The target is a Roadblock/LC7 domain-containing protein from Hymenobacter.

Target sequence: MKPKNYRRKATRQSGLSKTNNLIAPPEDQAEQLVHQILAVLPSLRLVAVVDVADGRCQAGWSGLDDVTPQTAAQHSAALVRYQQLAVHQLEEEAVEEMSFLLSTQLHLVRMLPGGQQFLYLVGEKESISLGLVREQLRGQLQPLMLSN

Starting nanobody, numbered sequentially along the chain: QVQLVESGGGSVQAGGSLRLSCAASGSSLRNYTIGWFRQAPGKEREGVAALRAEDGSTYYANSVKGRFTVSLDNAKNTVYLQMNSLKPEDTALYYCAATRFFFSNPLDPSIYQYWGQGTQVTVSA

Predicted starting complex, target first:
């Protein structure tokens, strides 16, 4: 039996080799995830599904006037890549989540199964808490993990 | 909340040109994806062209590539659809639409949140 469960950080395949790997969810799954997240966390101001390697936004929505999902994706992916580089030296450690508490906002990065993409969320900290977000994400991300 | 009003429709003979306008009010289009859609009698609404205002990326249905051009004037908050080399098959009610969602296929009408009333384009043989 060939092992198919390699670490997927920096394992984004070249465009020449099509495999049945789980480097990234299909685009319709990313779009469905965005809708599902907004349904259970309707006070969010931004949600994006982001490719770690190039900061490409696979799907997203923004209620912020000055920020698009595409812009947020580029910035947040750079932060994730730097943190992954930093922890790479700590063998058997991988980034699972990053959170930032700003003056009025809570920002959250949650790595998706396979480590090639992450979910990026922005909300007002008066309307949302880490505990609430983590609880809701557990329910929404369970299908992606099980379908693996 | 953005409101959209289309104009510029009309009748033209095959081979002719029209320019449709979509004037937006209530919000700047600069953070929207804006699409043009059309619906011919007896057919489903289909995507024609779209523009991501943030980076200027444009998208076209295969049936209109090379003939139609979508553009945005930020100062006027208006999107245009330049339609050249018109064919009778282009006859339809044309809609402008806008969305704050970012999805990979911006020609899919189901992702659009705000819609105009439509403007009729009729191309006679």
């Amino acid at each position: 039996m060939k092992p198919k469960n390699y670490r997927r950080k920096a394992t984004r395949q070249s465009g020449l080799s099509k495999t049945n790997n789980l480097i990234a969810p299909p685009e319709d799954q990313a779009e469905q995830l965005v809708h599902q997240i907004l349904a259970v966390l309707p006070s969010l101001r931004l949600v994006a599904v982001v490719d770690v390697a190039d900061g490409r936004c696979q799907a997203g929505w923004s209620g912020l006037d000055d920020v698009t999902p595409q812009t947020a994706a580029q910035h947040s992916a750079a932060l994730v890549r730097y943190q992954q580089l930093a922890v790479h030296q700590l063998e058997e450690e991988a980034v699972e989540e990053m959170s930032f508490l700003l003056s009025t906002q809570l920002h959250l990065v949650r790595m998706l199964p396979g480590g090639q993409q992450f979910l990026y969320l922005v909300g007002e900290k008066e309307s949302i808490s880490l505990g609430l977000v983590r609880e809701q994400l557990r329910g929404q991300l369970q299908p992606l993990m099980l379908s693996n | 909340q953005v409101q959209l009003v289309e104009s510029g429709g009309g009748s033209v003979q095959a081979g002719g040109s029209l320019r449709l306008s979509c004037a937006a009010s209530g919000s700047s289009l600069r953070n929207y994806t804006i699409g043009w859609f059309r619906q011919a009698p007896g057919k489903e609404r289909e995507g024609v062209a779209a523009l991501r205002a943030e980076d200027g990326s444009t998208y076209y249905a295969n049936s209109v590539k090379g003939r139609f051009t979508v553009s945005l004037d930020n100062a006027k908050n208006t999107v245009y659809l330049q339609m050249n080399s018109l064919k009778p098959e282009d006859t339809a009610l044309y809609y402008c639409a806008a969305t704050r969602f970012f999805f990979s296929n911006p020609l899919d009408p189901s992702i659009y949140q705000y819609w105009g009333q439509g403007t009729q384009v009729t191309v006679s043989a």

All structures and outcomes here are computed, not measured, with each effect judged by comparing predicted interfaces.

## Variant 1: position 54

The binder changes from E to S at position 54, in CDR2, where E54 hydrogen-bonds to target T68 and T71 and rests against T68. The modelled interaction gets weaker. S54 only grazes T68 and Q70, probably because serine is too short to reach the hydrogen-bond partners.

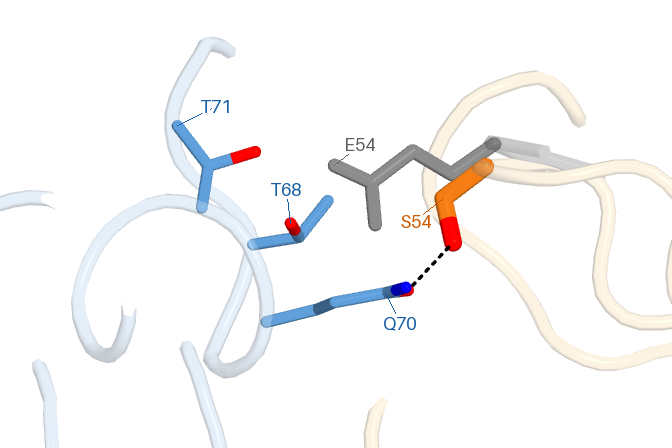
E to S at position 54 near target T68, Q70 and T71, with the old side chain gray, the new one orange and target residues blue. The close-ups each come from a single predicted structure, whose polar contacts are dashed; the text counts only contacts that most of the models share.

## Variant 2: position 31

The swap is N to K at position 31, in CDR1. Binder N31 hydrogen-bonds to the backbone of target D65 and lies against T68. This variant comes out behind in the prediction. K31 touches D65 without a salt bridge and loses both original contacts, suggesting that a compact amide fits better. Elsewhere, binder D108 comes close to the like-charged target E31.

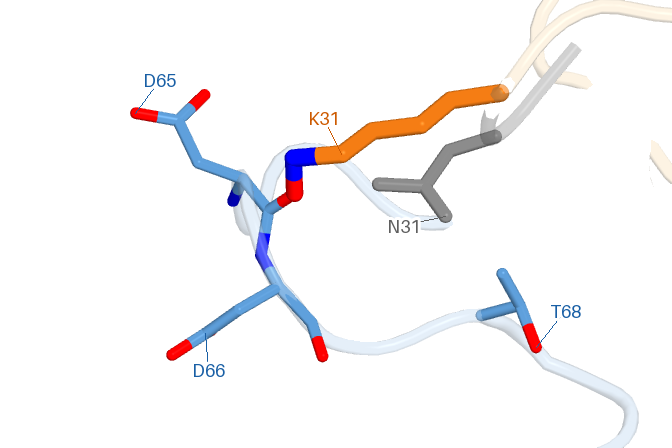
N to K at position 31, with target D65, D66 and T68.

## Variant 3: positions 30 and 101

Two swaps come together: R to S at position 30 and F to K at position 101. Binder R30 forms a salt bridge with target D66, while F101, in CDR3, nestles against V34, H35, L38 and W61. Predicted binding is far weaker, and the binder cannot be placed reliably. Lysine's charge would suit that largely hydrophobic patch poorly, but the two effects cannot be separated.

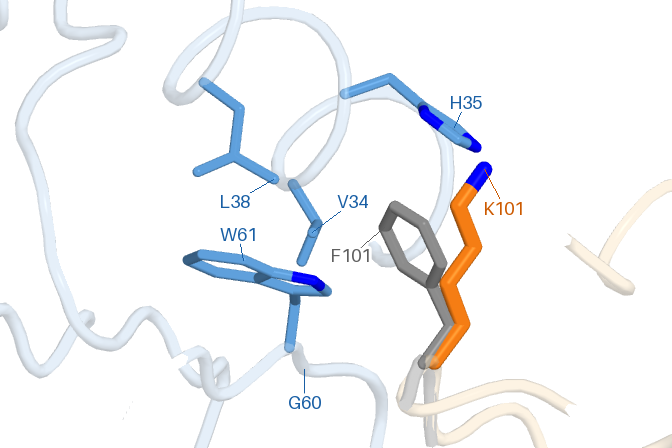
F to K at position 101, overlaid on the parent pose, with target V34, H35, L38, G60 and W61.

## Variant 4: position 101

The binder goes from F to I at position 101, replacing the ring that meets target V34, H35, L38 and W61. The variant falls far behind in the prediction, with no dependable pose. Isoleucine is also hydrophobic, so the patch likely needs the size and flat shape of an aromatic ring.

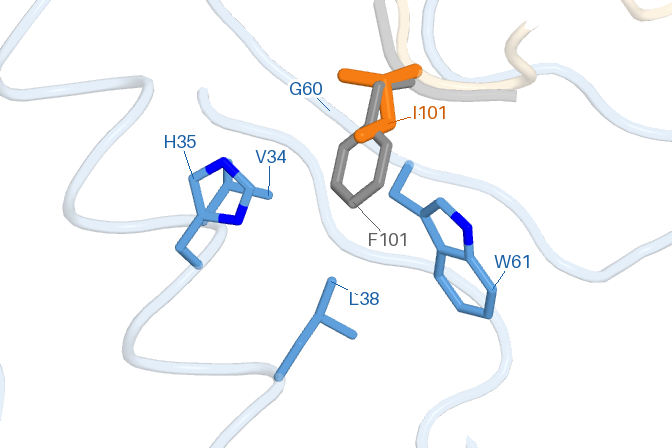
F to I at position 101, overlaid on the parent pose, with target V34, H35, L38, G60 and W61.

## Variant 5: positions 103 and 104

This variant pairs F to I at position 103 with S to T at position 104. Binder F103 covers target E31, V34, H35 and A59, and S104 touches and hydrogen-bonds to E27. The modelled interaction weakens. In a shifted pose, I103 keeps only E31, T104 skims E27, C57 and Q58, and binder D108 approaches target E31. Lost packing, the lost hydrogen bond and charge repulsion could each contribute.

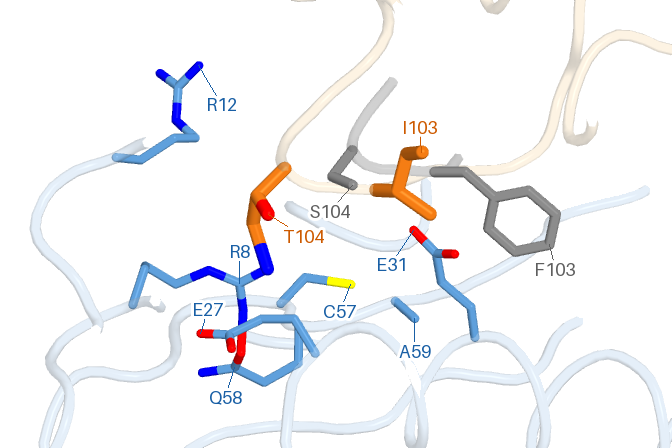
F to I at position 103 and S to T at position 104, with target E27, E31, Q58 and A59.

## Variant 6: position 110

The swap is S to T at position 110, a CDR3 residue with no consistent target contact. The prediction is essentially unchanged, and the parent sequence stays. Although the pose moves, T110 finds no steady partner either, so its extra methyl group seems to matter little.

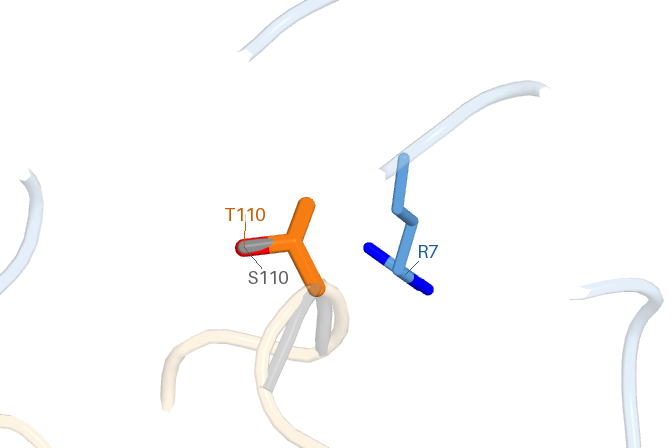
S to T at position 110 near target R7, with the parent overlaid on the new pose.

## Variant 7: position 108

The binder changes from D to R at position 108, in CDR3, where D108 has no steady contact with the target. The modelled interaction gets stronger, and this variant becomes the parent sequence. The pose shifts, with R108 lying against target E27 and forming salt bridges to E27 and E31. Reversing the charge beside this acidic helix probably turns potential repulsion into attraction.

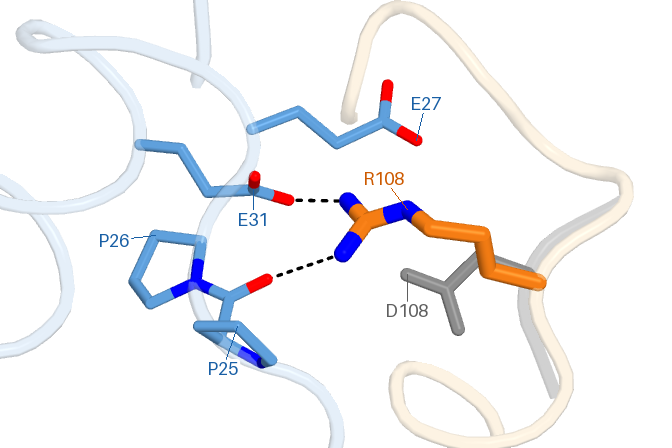
D to R at position 108 near target E27 and E31, with the earlier parent overlaid on the new pose.

## Variant 8: positions 101 and 108

Here F to N at position 101 accompanies R to Y at position 108. Binder F101 sits against target V34, H35, L38 and W61, and R108 pairs with E27 and E31. The variant comes out far behind, with no trustworthy predicted pose. It gives up both an aromatic anchor and a positive charge, and their shares of the loss are unknown.

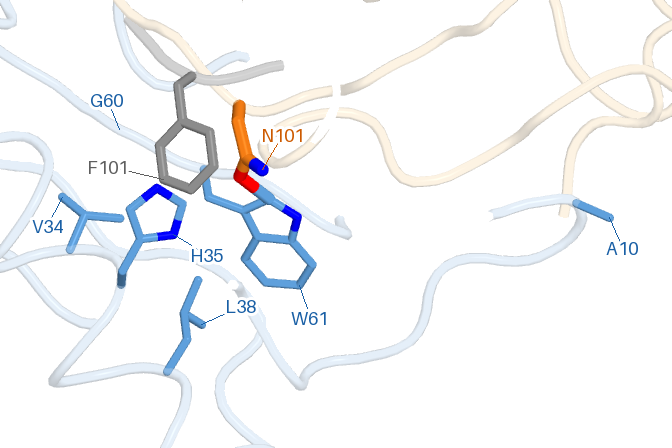
F to N at position 101, with target V34, H35, L38 and W61.

## Variant 9: position 103

The swap is F to H at position 103, where the binder's ring contacts target E31, V34, H35 and A59. Predicted binding drops sharply. H103 touches E27 and E31 but leaves the other three, and a new salt bridge from binder R108 to target D28 does not compensate. A smaller, more polar ring seems a poor match for V34 and A59.

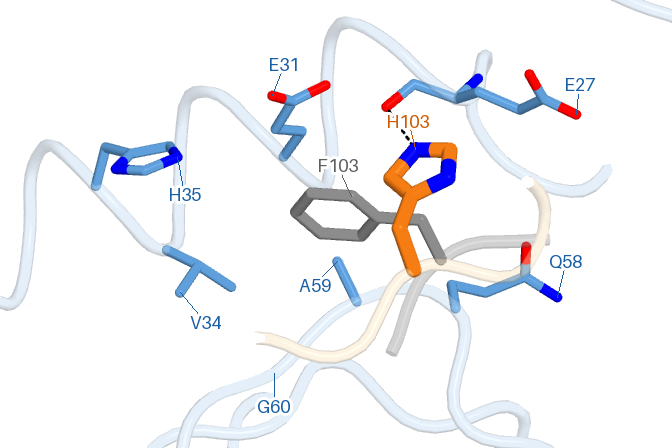
F to H at position 103, with target E27, E31, V34, H35 and A59.

## Variant 10: position 104

The binder goes from S to Y at position 104. In the current parent sequence, S104 only brushes target E27, D28 and Q58. The prediction puts this variant behind. Y104 makes a backbone hydrogen bond to target E31, and the pose shifts. The contacts do not explain the loss, though the bulky ring may be hard to accommodate.

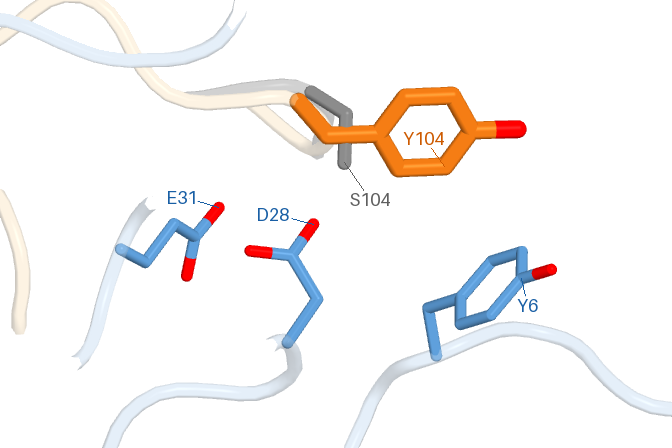
S to Y at position 104 near target Y6, D28 and E31, with the parent overlaid on the new pose.

## Variant 11: position 54

The swap is E to R at position 54. Binder E54 now hydrogen-bonds to target T68, Q70 and T71 and leans on T68. The modelled interaction gets weaker. In a shifted pose, R54 still touches T68 but makes none of those bonds, while binder R100 gains a salt bridge to target D65. Together with the serine result, this suggests the site needs both reach and a hydrogen-bond acceptor.

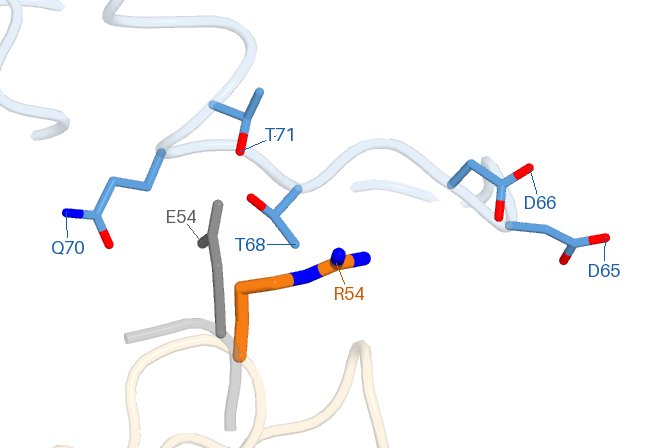
E to R at position 54, with target T68, Q70 and T71.

## Variant 12: position 113

The binder changes from Q to W at position 113, a CDR3 residue in light contact with target W61. It comes out behind in the prediction. The pose moves, and W113 settles against target R12 instead of W61. The contacts give no clear reason for the loss.

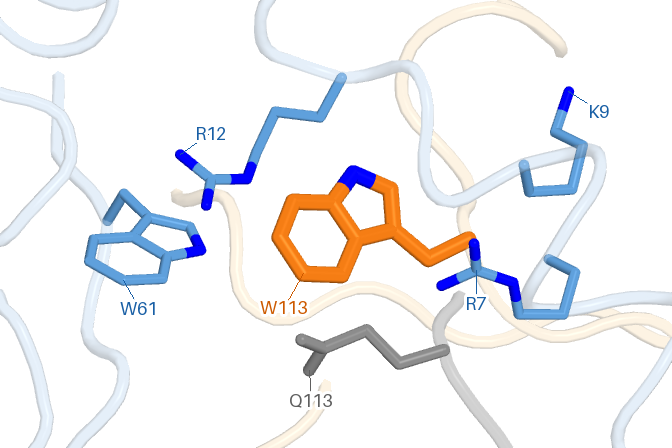
Q to W at position 113, with target R7, K9, R12 and W61.

## Variant 13: positions 100 and 113

This variant combines R to L at position 100 with Q to E at position 113. Binder R100 hydrogen-bonds to the backbone of target S62 and L64, and Q113 grazes W61. The pair comes out ahead in the prediction, and both swaps enter the parent sequence.

L100 lies against target W61 while E113 hydrogen-bonds to it. Binder E54 also gains packing with target Q70, and S104 a backbone hydrogen bond to E31. Tryptophan offers both a hydrophobic ring and an NH donor, so engaging both may outweigh arginine's lost bonds. Neither swap can be credited alone.

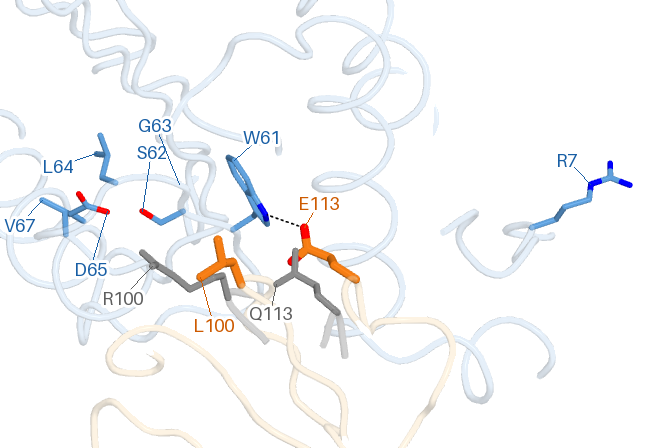
R to L at position 100 and Q to E at position 113, with target W61, S62 and L64.

## Variant 14: positions 31 and 110

The swaps are N to H at position 31 and S to T at position 110. Binder N31 now hydrogen-bonds to the backbone of target L64 and D65 and touches T68, while S110 brushes M1. The modelled interaction gets much weaker. In a shifted pose, H31 keeps D65 and T68 but loses L64, T110 has no steady contact, and binder E54 loses its hold on target Q70. This variant alone cannot show which swap is responsible.

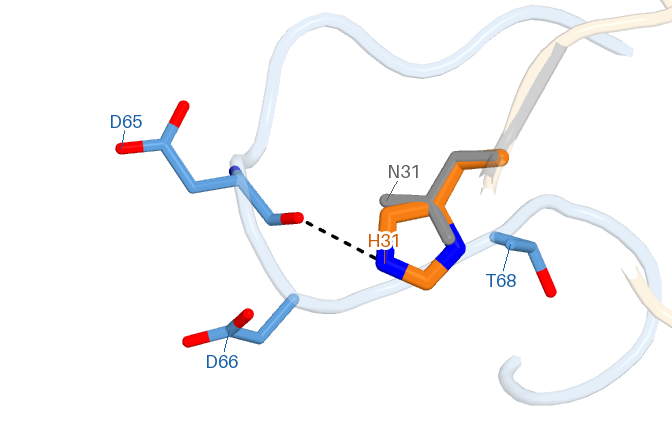
N to H at position 31 near target D65, D66 and T68, with the parent overlaid on the new pose.

## Variant 15: position 104

The swap is S to N at position 104, where the binder makes a backbone hydrogen bond to target E31. The two sequences come out about level in the prediction, so S104 stays. N104 only skims E31 and Q58, suggesting that the bond contributes little and that another small polar residue is tolerated.

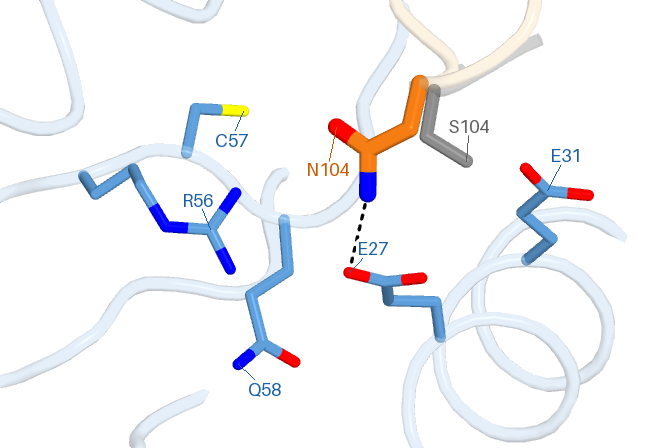
S to N at position 104, with target E27, E31 and Q58.

## Variant 16: position 31

The only swap is N to H at position 31, replacing the amide that meets the backbone of target L64 and D65 and touches T68. The variant lands far behind in the prediction. H31 bonds to D65 and touches D66 and T68, but misses L64. Binder E54 loses target Q70, and E113 loses its bond to W61. The larger ring likely disturbs the wider fit, which could account for variant 14 as well.

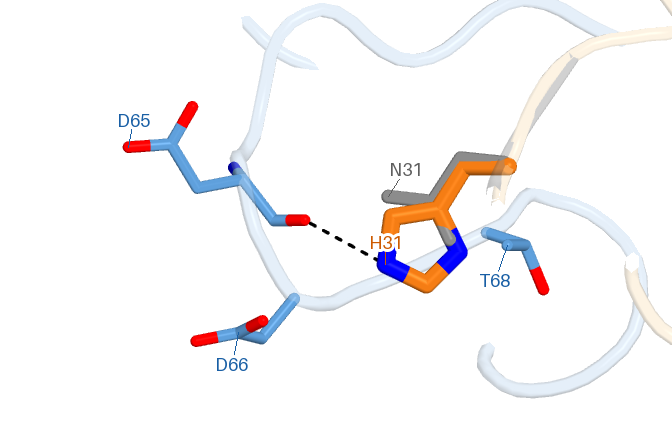
N to H at position 31 alone, near target D65, D66 and T68, with the parent overlaid on the new pose.

## Variant 17: positions 103 and 110

This variant joins F to H at position 103 with S to T at position 110. Binder F103 rests on target E31, V34, H35 and A59, and S110 lightly touches M1. Predicted binding weakens.

In a shifted pose, H103 touches target E27 and E31 and hydrogen-bonds to D28, while T110 bonds to E31 and, through the backbone, H35. Binder R108 gains a salt bridge to D28, and I111 touches E31. However, binder N31 and E54 lose packing with T68 and Q70 respectively, and S104 loses its bond. As in variant 9, new polar contacts apparently cannot replace phenylalanine's fit.

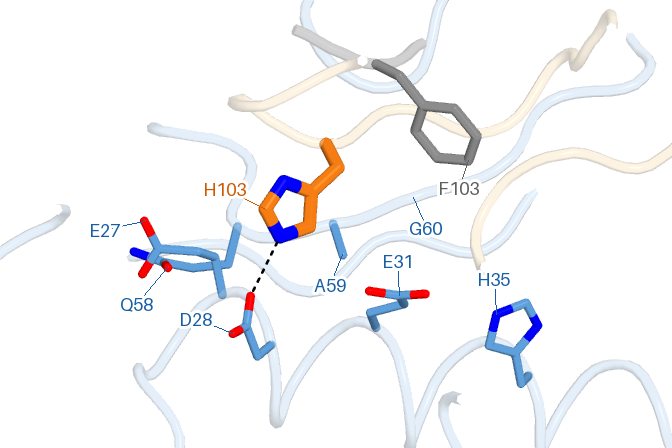
F to H at position 103, with target E27, D28, E31, H35 and A59.

## What this target wants

The best design is variant 13, which is far ahead of the start in a confidently predicted complex. It carries D to R at position 108, R to L at position 100 and Q to E at position 113.

Final sequence: QVQLVESGGGSVQAGGSLRLSCAASGSSLRNYTIGWFRQAPGKEREGVAALRAEDGSTYYANSVKGRFTVSLDNAKNTVYLQMNSLKPEDTALYYCAATLFFFSNPLRPSIYEYWGQGTQVTVSA

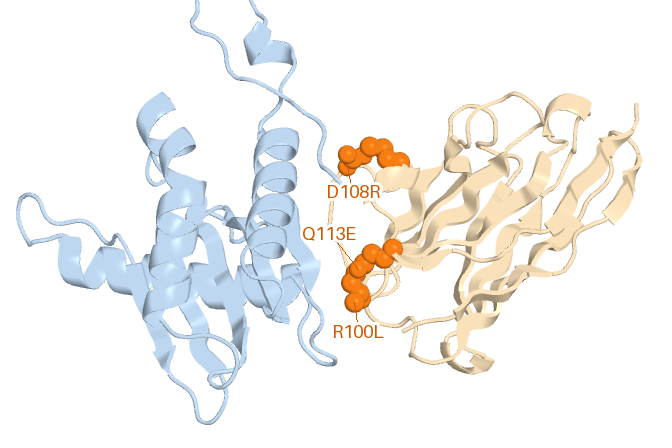
The final complex, with the target pale blue, the binder pale orange and side chains that differ from the start as orange spheres.

The predictions favor an aromatic core in CDR3. Binder F101 covers target V34, H35, L38 and W61, and F103 covers E31, V34, H35 and A59. Between them, F102, which was never varied, contacts C57, G60, P69 and Q70 and pairs backbones with G60.

Around that core, they favor a positive residue at binder position 108 facing target E31, and hydrophobic L100 together with the acceptor E113 at W61. Compact N31 suits the target's L64 and D65 backbone, and the carboxylate of E54 suits T68, Q70 and T71. Binder R30 also bonds to the D65 backbone, but was never tested alone.

The predictions argue against aliphatic or polar replacements at binder positions 101 and 103, larger residues at 31, a short or positive side chain at 54, and bulky rings at 104 or 113.